# Reading an Interface: A Small Helical Binder on a Plasmid Stabilization Protein

## How the starting design sits

The target is a plasmid stabilization protein from Planctomycetota; the sequence shown may be one domain of it. The binder is a 70-residue helical miniprotein.

Target sequence: MTYTVVWKPAAEDELARMWTDAADRAAVTAAANDIDRLLGSSPHDQGESRSGAVRVMFLHPLGVFFHTEDEDRIVSVLRVWRVT

Starting design: MEELFASIYQKAEEYVESPKYLEQLIEPINMLQELAEEYEDMTEEEIQDNFDYLLDYFIYLEELEKEKNQ

A model of the two together, with the target as the first chain:
């Protein structure tokens, strides 16, 4: 069963800023696309927080906080930052 | 809540040796604090769990870098 992935405005702004400043824009774009795909297919397999709706995952060179709403099958990407 | 984050920042500074990785860890901690203010139903246990995962990841990155430099 799949989830609808929504990137919140703060996360979109952060991603856009990182992409603009990135030495390798393709790597940033690929990681964002992979995060979107993984959260859409298996959000509960991502990260390791044990409880709660807000969780964290890493997919180099990005980290994200995300929120899962199982009743509506929605995953929201809340914030994104760069890991180098 | 302020007391929890004070201890979180202190632990990050205590456990992360590299200034590079400490700087990179501070950013998501700031984000976690902002999210805790936005999502009022986030419990202290939930916040701690997210921080522990962040910390473990940056400690892992430090260990990888040390192995490359041996």
């Amino acid at each position: 069963m799949t989830y609808t992935v929504v990137w919140k405005p703060a996360a979109e702004d952060e991603l856009a800023r990182m992409w603009t400043d990135a030495a390798d824009r393709a790597a940033v774009t690929a990681a964002a696309n992979d995060i979107d795909r993984l959260l859409g297919s298996s959000p509960h397999d991502q990260g390791e927080s044990r409880s709660g709706a807000v969780r964290v995952m890493f997919l180099h060179p990005l980290g994200v906080f995300f929120h899962t709403e199982d009743e509506d099958r929605i995953v929201s990407v809340l914030r994104v930052w760069r890991v180098t | 809540m302020e007391e929890l984050f004070a201890s979180i920042y202190q632990k990050a500074e205590e456990y992360v040796e590299s200034p590079k990785y400490l700087e990179q860890l501070i950013e998501p901690i700031n984000m976690l604090q902002e999210l805790a203010e936005e999502y009022e139903d986030m419990t202290e246990e939930e916040i701690q769990d997210n921080f522990d995962y962040l910390l473990d990841y940056f400690i892992y990155l430090e260990e990888l870098e040390k192995e490359k430099n041996q």

Every structure and every binding outcome below is a computational prediction; nothing here was measured in a laboratory.

Two binder helices carry the contacts. On helix 2, P28, M31, L32 and L35 cover the target's F65, with W81, R79 and L78 close by. E34 forms a salt bridge with target R79, and the side chain of Q24 hydrogen-bonds to T84. On helix 3, Y53, L54, Y57 and F58 gather around target F58, while the side chain of E46 hydrogen-bonds to the backbone of A53 and V54. Between the helices, Y39 and M42 lie against V54.

Each step makes three substitutions at once in the parent, the best design so far. They are carried forward only if the prediction improves; otherwise the parent stays as it was.

## The two edges of the contact surface

If we make K20R, M42S and E46I, do we lose affinity?

Yes, predicted affinity falls. I46 still touches target G52, but the hydrogen bonds from E46 to the backbone of A53 and V54 are gone. In the loop, S42 no longer reaches V54, which M42 covered. R20, on helix 2, gains a hydrogen bond to the backbone of T84. Small, polar serine probably suits V54 poorly, though the three changes are not separated.

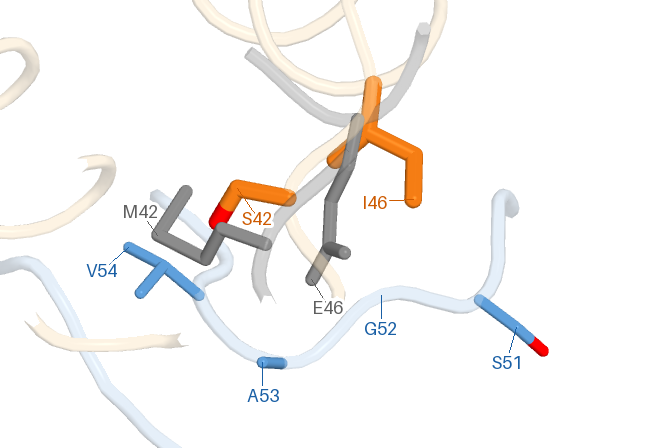
Substitutions E46I and M42S near target S51, G52, A53 and V54, with the old side chains gray, the new ones orange and the target's residues blue. Only one of the repeated predictions is pictured each time, with dashes for its possible hydrogen bonds; the text counts only contacts that most of the models share.

What do Q24D, M31R and Y39F do to the strength of the complex?

They are predicted to weaken it. On helix 2, D24 keeps one hydrogen bond to T84 but loses the one to its backbone. R31 gains a salt bridge with target E14 yet gives up W81, which M31 touched. F39, in the loop, keeps L78 but loses V54 and H67. One plausible cost is placing a charge at position 31, beside aromatic residues, but the set doesn't isolate it.

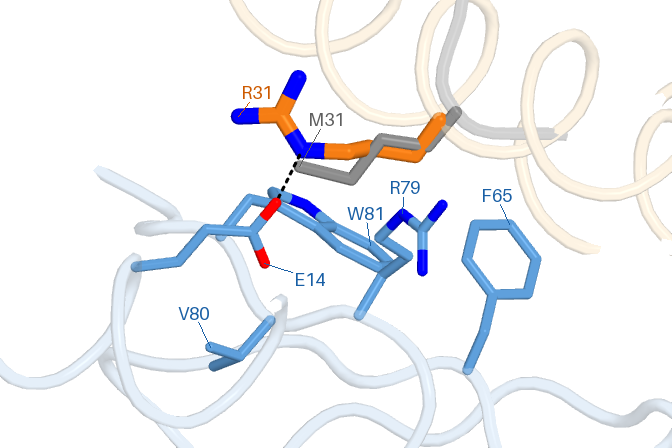
Substitution M31R near target E14, F65, R79, V80 and W81.

Could P28M, L32M and Y53H give the binder a tighter hold on the target?

No, a looser hold is predicted. On helix 2, M28 keeps W81 but loses F65, while M32 still covers F65. On helix 3, Y53 rested on G47, E48, V56 and F58; H53 only grazes R55, V56 and F58. Histidine is smaller and more polar than tyrosine, which may explain the thinner contact, though not necessarily the whole result.

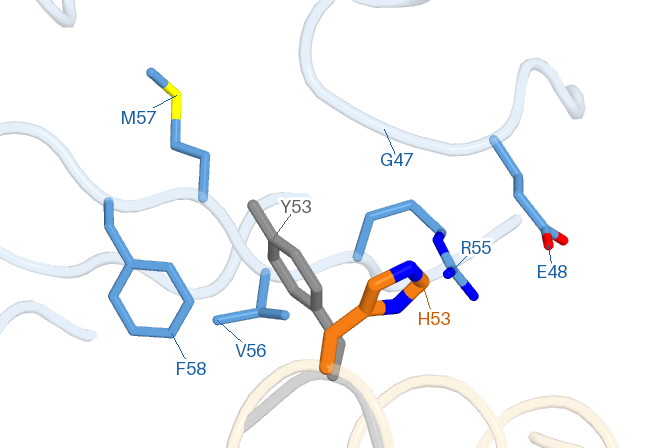
Substitution Y53H near target G47, E48, R55, V56, M57 and F58.

## The middle of helix 2

Predict the outcome of P28Q, L35Y and Y57D on complex formation with the target.

Complex formation is predicted to be strongly disfavoured. The model no longer settles on a reliable arrangement, so the new contacts can't be read. In the parent, P28 lies on F65 and W81, L35 on F65, L78 and R79, and Y57, on helix 3, on target F58. A likely problem is D57, which puts a negative charge where an aromatic ring met another, but L35Y or P28Q may matter as much.

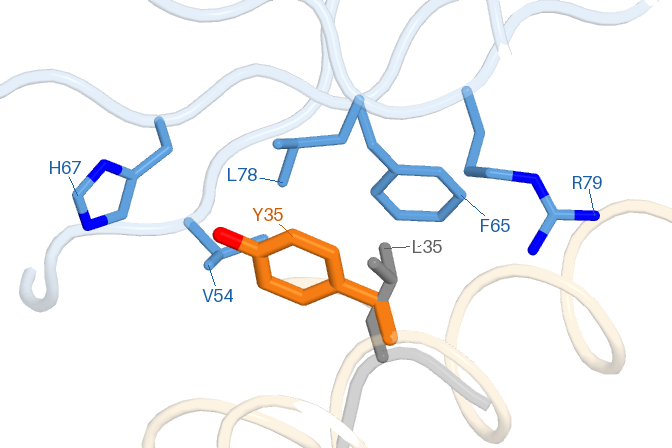
Substitution L35Y laid onto the parent's pose, near target V54, F65, H67, L78 and R79.

If we make L32K, E34N and Y57H, do we lose affinity?

Yes, predicted affinity falls steeply, and again no dependable pose emerges. The parent's L32 covers F65, its E34 pairs with R79, and its Y57 meets target F58. Asparagine carries no charge, so it can't replace the salt bridge to R79. That is a reasonable suspect, alongside a charged lysine facing F65; the step can't choose between them.

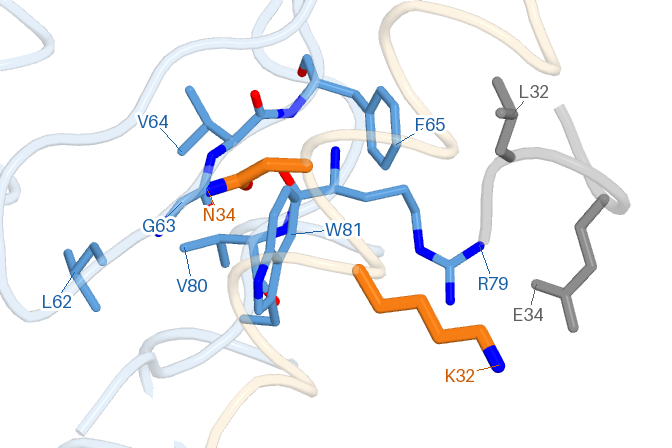
Substitutions L32K and E34N laid onto the parent's pose, near target L62, G63, V64, F65, R79, V80 and W81.

## Helix 3, the G52–V54 loop and the F65–W81 patch

What do Y15N, E46I and Y53V do to the strength of the complex?

Nothing notable, according to the prediction. Position 15, on helix 1, has no lasting contact before or after. I46 keeps G52 but loses the hydrogen bonds to A53 and V54. V53 holds E48 and V56, adds S49, and gives up G47 and F58. The smaller hydrophobic side chain apparently still finds enough surface here. With no gain, the parent is unchanged.

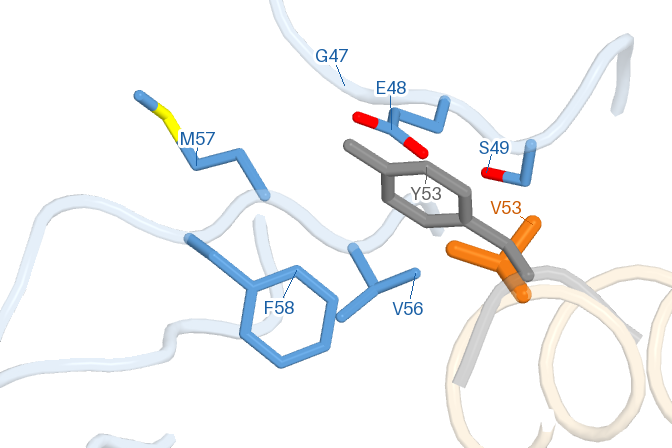
Substitution Y53V near target G47, E48, S49, V56, M57 and F58.

Could P28L, M31L and E46I give the binder a tighter hold on the target?

No, the hold is predicted to be looser. On helix 2, L28 keeps W81 but loses F65, and L31 keeps F65 and R79 but loses W81. I46 touches A53 without the old hydrogen bonds. Elsewhere, Q24 loses its bond to the backbone of T84, and E27 leaves W81. The reduced cover on F65 and W81 may account for the drop, whichever substitution is behind it.

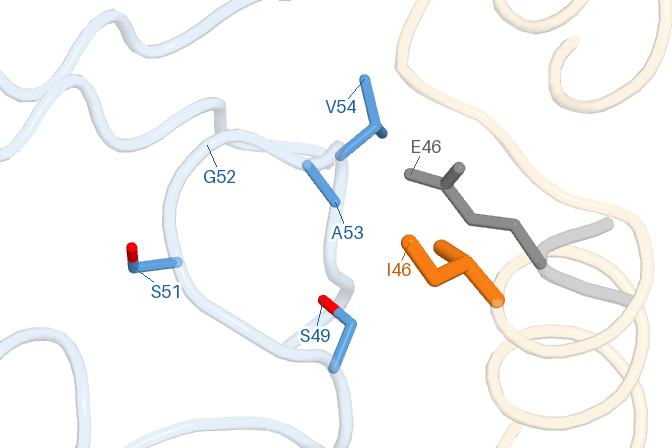
Substitution E46I near target S49, S51, G52, A53 and V54.

Predict the outcome of E27T, P28Y and L35F on complex formation with the target.

Complex formation is predicted to be strongly disfavoured. All three sit on helix 2. T27 loses W81, while Y28 keeps both F65 and W81. F35 keeps F65, L78 and R79, and even adds V54. More contact at position 35 therefore doesn't mean a better complex. The larger rings may force neighbours to shift: Q24 and E46 each lose a hydrogen bond to the target's backbone.

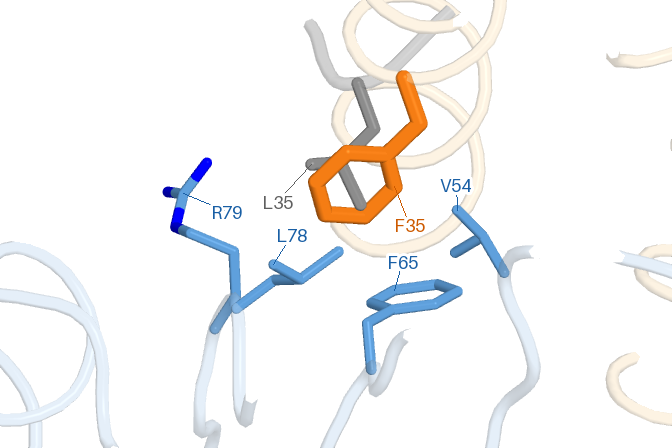
Substitution L35F near target V54, F65, L78 and R79.

If we make E34R, E46K and F58W, do we lose affinity?

Yes, predicted affinity falls. R34 loses the salt bridge and makes no lasting contact; K46 touches S51 and A53 but has lost its hydrogen bonds. W58, on helix 3, keeps target F58 and adds W81 and V83, while Q24 loses both bonds to T84. The clearest suspect is R34, since arginine and target R79 are both positively charged. The broader reach of W58 doesn't rescue the set.

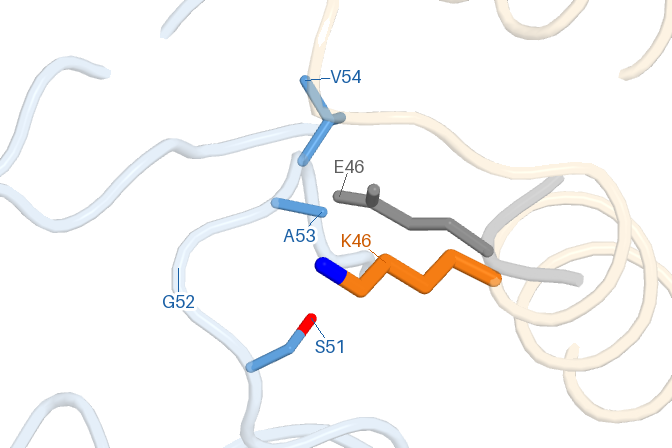
Substitution E46K near target S51, G52, A53 and V54.

What do P28V, L32A and E46R do to the strength of the complex?

They are predicted to weaken it. V28 still covers F65 and W81, and A32 still touches F65. R46 makes only light contact with R50, S51 and A53, without the hydrogen bonds of E46. D49 gains a salt bridge with target R50, but Q24 loses its bond to the backbone of T84. Bringing R46 near R50 sets two positive charges close together, a possible part of the cost.

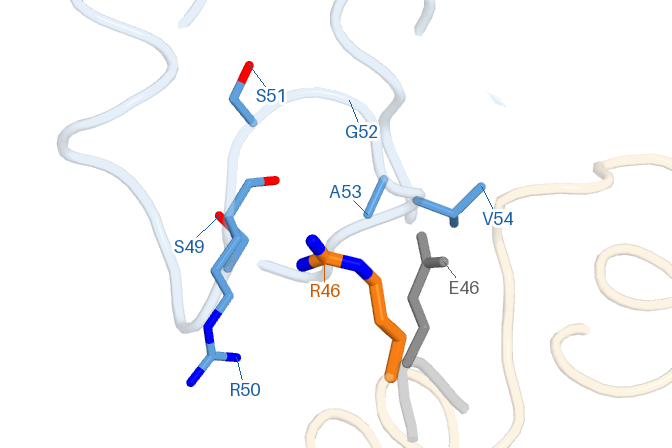
Substitution E46R near target S49, R50, S51, G52, A53 and V54.

## Along helix 3 and back to position 31

Could E27Q, F58M and L61F give the binder a tighter hold on the target?

No, the hold is predicted to stay similar. Q27 still rests on W81, so the negative charge of E27 seems dispensable. On helix 3, M58 loses target F58 and only brushes V83, and F61 loses the slight contact L61 had with V83. Y57 now reaches V83 and K20 reaches T84, which may offset those losses.

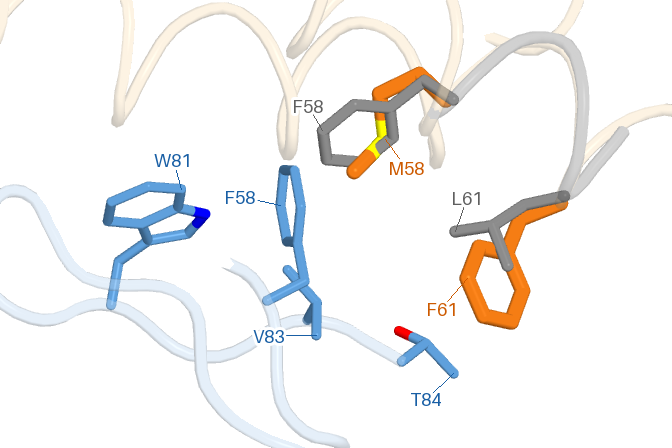
Substitutions F58M and L61F near target F58, W81, V83 and T84.

Predict the outcome of E46V, D49R and L54K on complex formation with the target.

Complex formation is predicted to be strongly disfavoured. All three are on helix 3. V46 keeps only A53, and R49 loses the light contact D49 had with S49, R50 and S51. K54 still touches F58 and W81, and adds V56 and F65. Contact alone is a poor guide here: lysine's charge probably sits badly among those hydrophobic residues, though the other two changes may contribute.

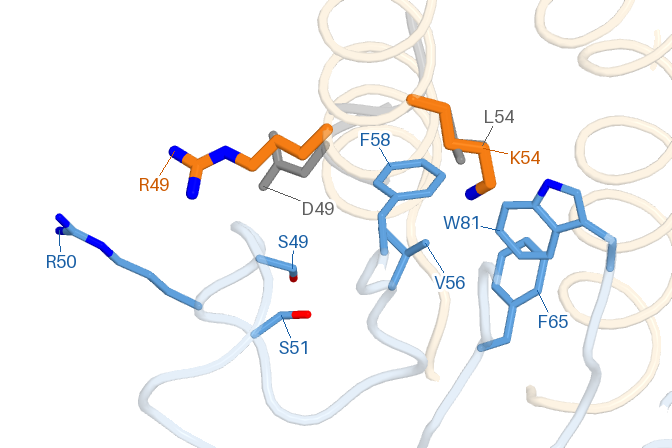
Substitutions L54K and D49R near target S49, R50, S51, V56, F58, F65 and W81.

If we make M31L, E46I and L61Q, do we lose affinity?

No, we are predicted to gain it. L31 keeps all three of M31's contacts, F65, R79 and W81. I46 keeps G52 but gives up the hydrogen bonds to A53 and V54, and Q61 loses a slight touch on V83. Y39 also leaves V54 and H67. The contacts, fewer overall, don't explain the gain. All three substitutions are carried forward, so the parent now has L31, I46 and Q61.

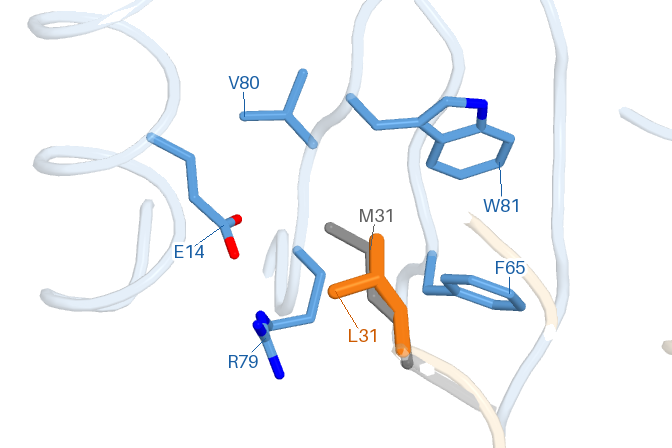
Substitution M31L near target E14, F65, R79, V80 and W81.

What do E27Q, Y53V and L54M do to the strength of the complex?

Nothing notable is predicted. Q27 still rests on W81. V53 keeps V56 but loses G47 and F58; M54 keeps V56 and F58, and trades W81 for F65. These substitutions preserve uncharged, hydrophobic side chains at 53 and 54, which may be why the complex tolerates them. The parent stays as it was.

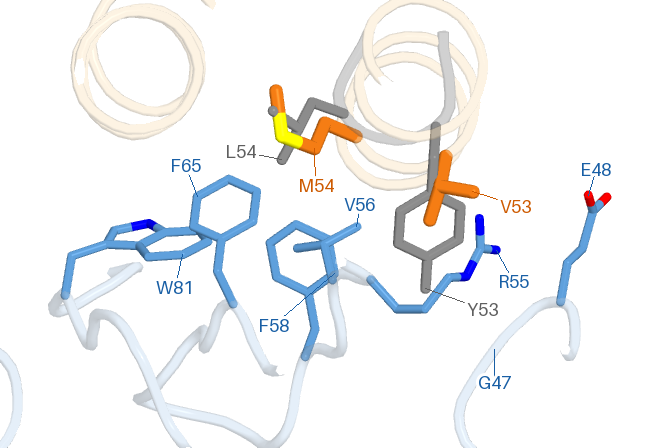
Substitutions L54M and Y53V near target G47, E48, R55, V56, F58, F65 and W81.

Could L31E, Y53V and L54M give the binder a tighter hold on the target?

No, a much looser hold is predicted. E31 forms a salt bridge with R79 and keeps F65, but loses W81. V53 and M54 also appeared in the previous step, with E27Q and little effect, so L31E is the likely source of the damage. A charged side chain seems ill suited to the hydrophobic patch, even with R79 available as a partner.

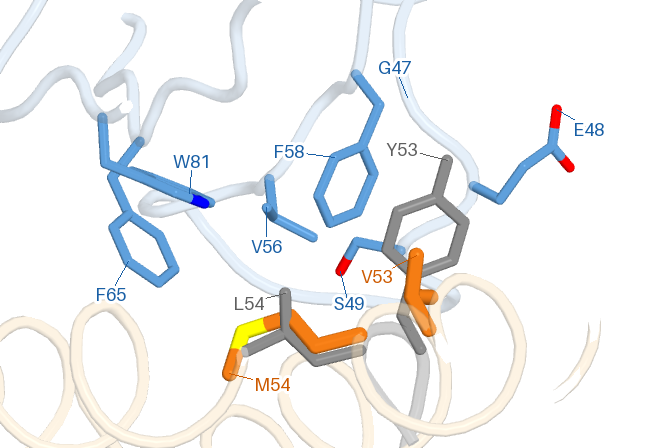
Substitutions Y53V and L54M near target G47, E48, S49, V56, F58, F65 and W81.

## Helix 2 over F65 and W81

Predict the outcome of P28E, L31R and E45Y on complex formation with the target.

Complex formation is predicted to be strongly disfavoured, with no trustworthy pose to inspect. In the parent, P28 lies on F65 and W81, L31 on F65, R79 and W81, while E45, on helix 3, only skims S51. Two charged side chains now face a largely hydrophobic patch, a likely reason for the failure, though their shares can't be separated.

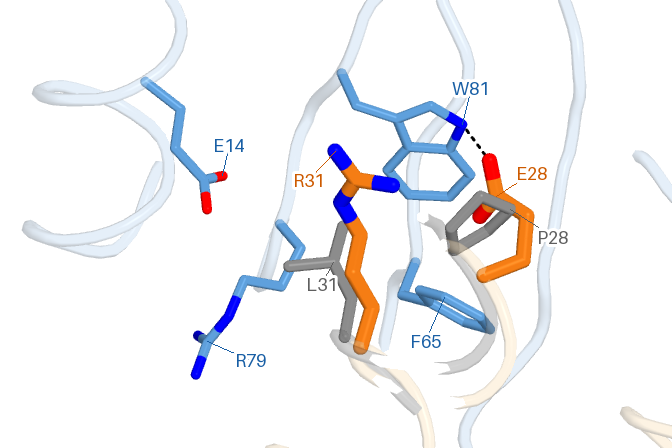
Substitutions L31R and P28E near target E14, F65, R79 and W81.

If we make L32W, E34V and L35G, do we lose affinity?

Yes, predicted affinity falls steeply. W32 still covers F65, but V34 can't form the salt bridge to R79, and G35 loses F65, L78 and R79 together. L31 also leaves F65, and L54 leaves W81. Glycine has no side chain to fill the space L35 occupied, which probably contributes, as may the lost charge at 34.

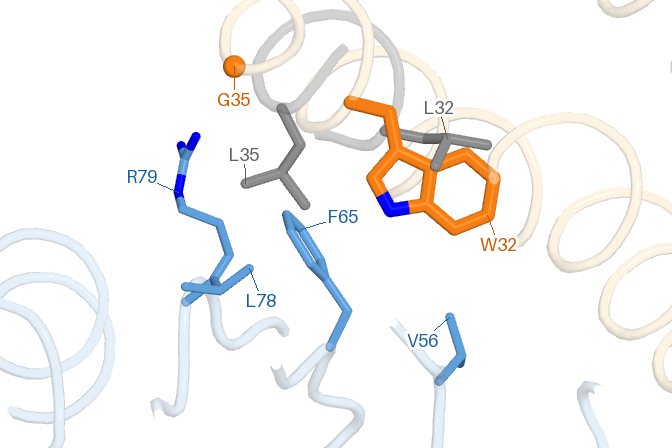
Substitutions L35G and L32W near target V56, F65, L78 and R79.

What do I8L, L31M and Q61L do to the strength of the complex?

They are predicted to weaken it. Position 8, on helix 1, makes no lasting contact either way. M31 keeps F65, R79 and W81, L61 regains a faint touch on V83, and Y39 returns to H67. Nothing in these contacts explains the loss. Two of the changes restore starting residues, which fits a preference for L31, Q61 or both, but I8L clouds the comparison.

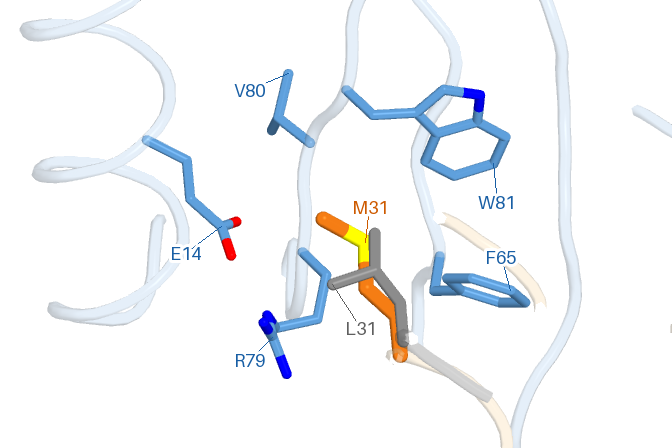
Substitution L31M near target E14, F65, R79, V80 and W81.

Could E14Q, P28G and M42I give the binder a tighter hold on the target?

Yes, a tighter hold is predicted. Position 14, on helix 1, has no lasting contact before or after. G28 now only grazes F65 and W81, while I42 keeps M42's place on V54. Q24 gains a hydrogen bond from its own backbone to W81 and reaches V83. Perhaps the small glycine lets this end of helix 2 sit better, but the set doesn't prove it. All three substitutions join the parent.

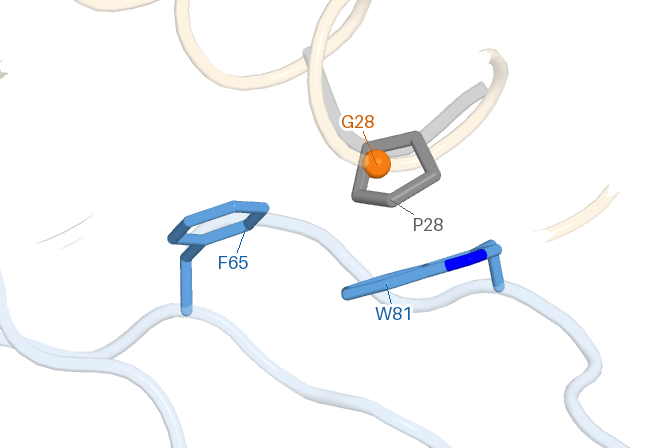
Substitution P28G near target F65 and W81.

The parent after this step is the overall best. It differs from the start by E14Q, P28G, M31L, M42I, E46I and L61Q, and is predicted to bind far better, with a confidently modelled interface.

Final design: MEELFASIYQKAEQYVESPKYLEQLIEGINLLQELAEEYEDITEEIIQDNFDYLLDYFIYQEELEKEKNQ

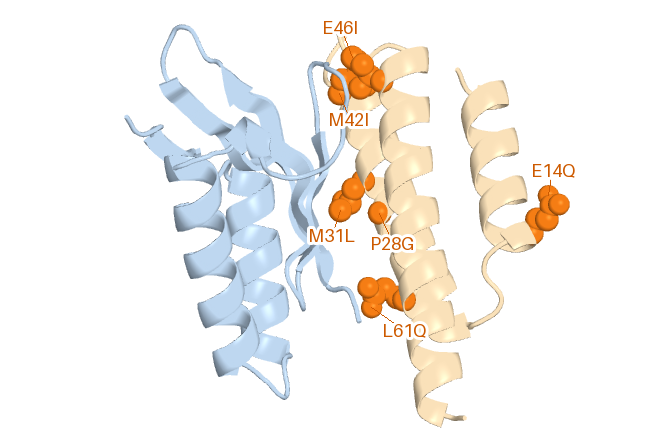
The whole final complex, with the target pale blue, the binder pale orange, and the side chains that differ from the start shown as orange spheres.

## What this target wants from a binder

The predictions favor a hydrophobic stripe on helix 2 facing F65, L78 and W81. Leucine serves at 31, 32 and 35. Charge at 31 accompanies losses every time, and L31E is the best isolated case. At 35, tyrosine, phenylalanine and glycine all appear in sets that fail badly, so neither extra bulk nor an empty space looks promising.

Within that stripe, keep a glutamate at 34 for R79: every set that removes it does worse. Position 28 seems to want little side chain. Glycine arrives with a gain, while all the other replacements tried come with losses, though always in company. Glutamine at 24 suits T84, and position 27 accepts glutamate or glutamine against W81.

On helix 3, favor an aromatic at 57 and hydrophobic residues at 53, 54 and 58 around target F58. Valine is tolerated at 53 and methionine at 54, while lysine at 54 is best avoided. Near V54, a hydrophobic residue at 42 looks better than serine. Position 46 is less settled: isoleucine appears in sets that gain, hold level and lose, whereas lysine, arginine and valine appear only in sets that lose.

The broader lesson is that counting contacts isn't enough. Several substitutions keep or add contacts in sets predicted to bind worse, so the kind of side chain matters as much as its reach.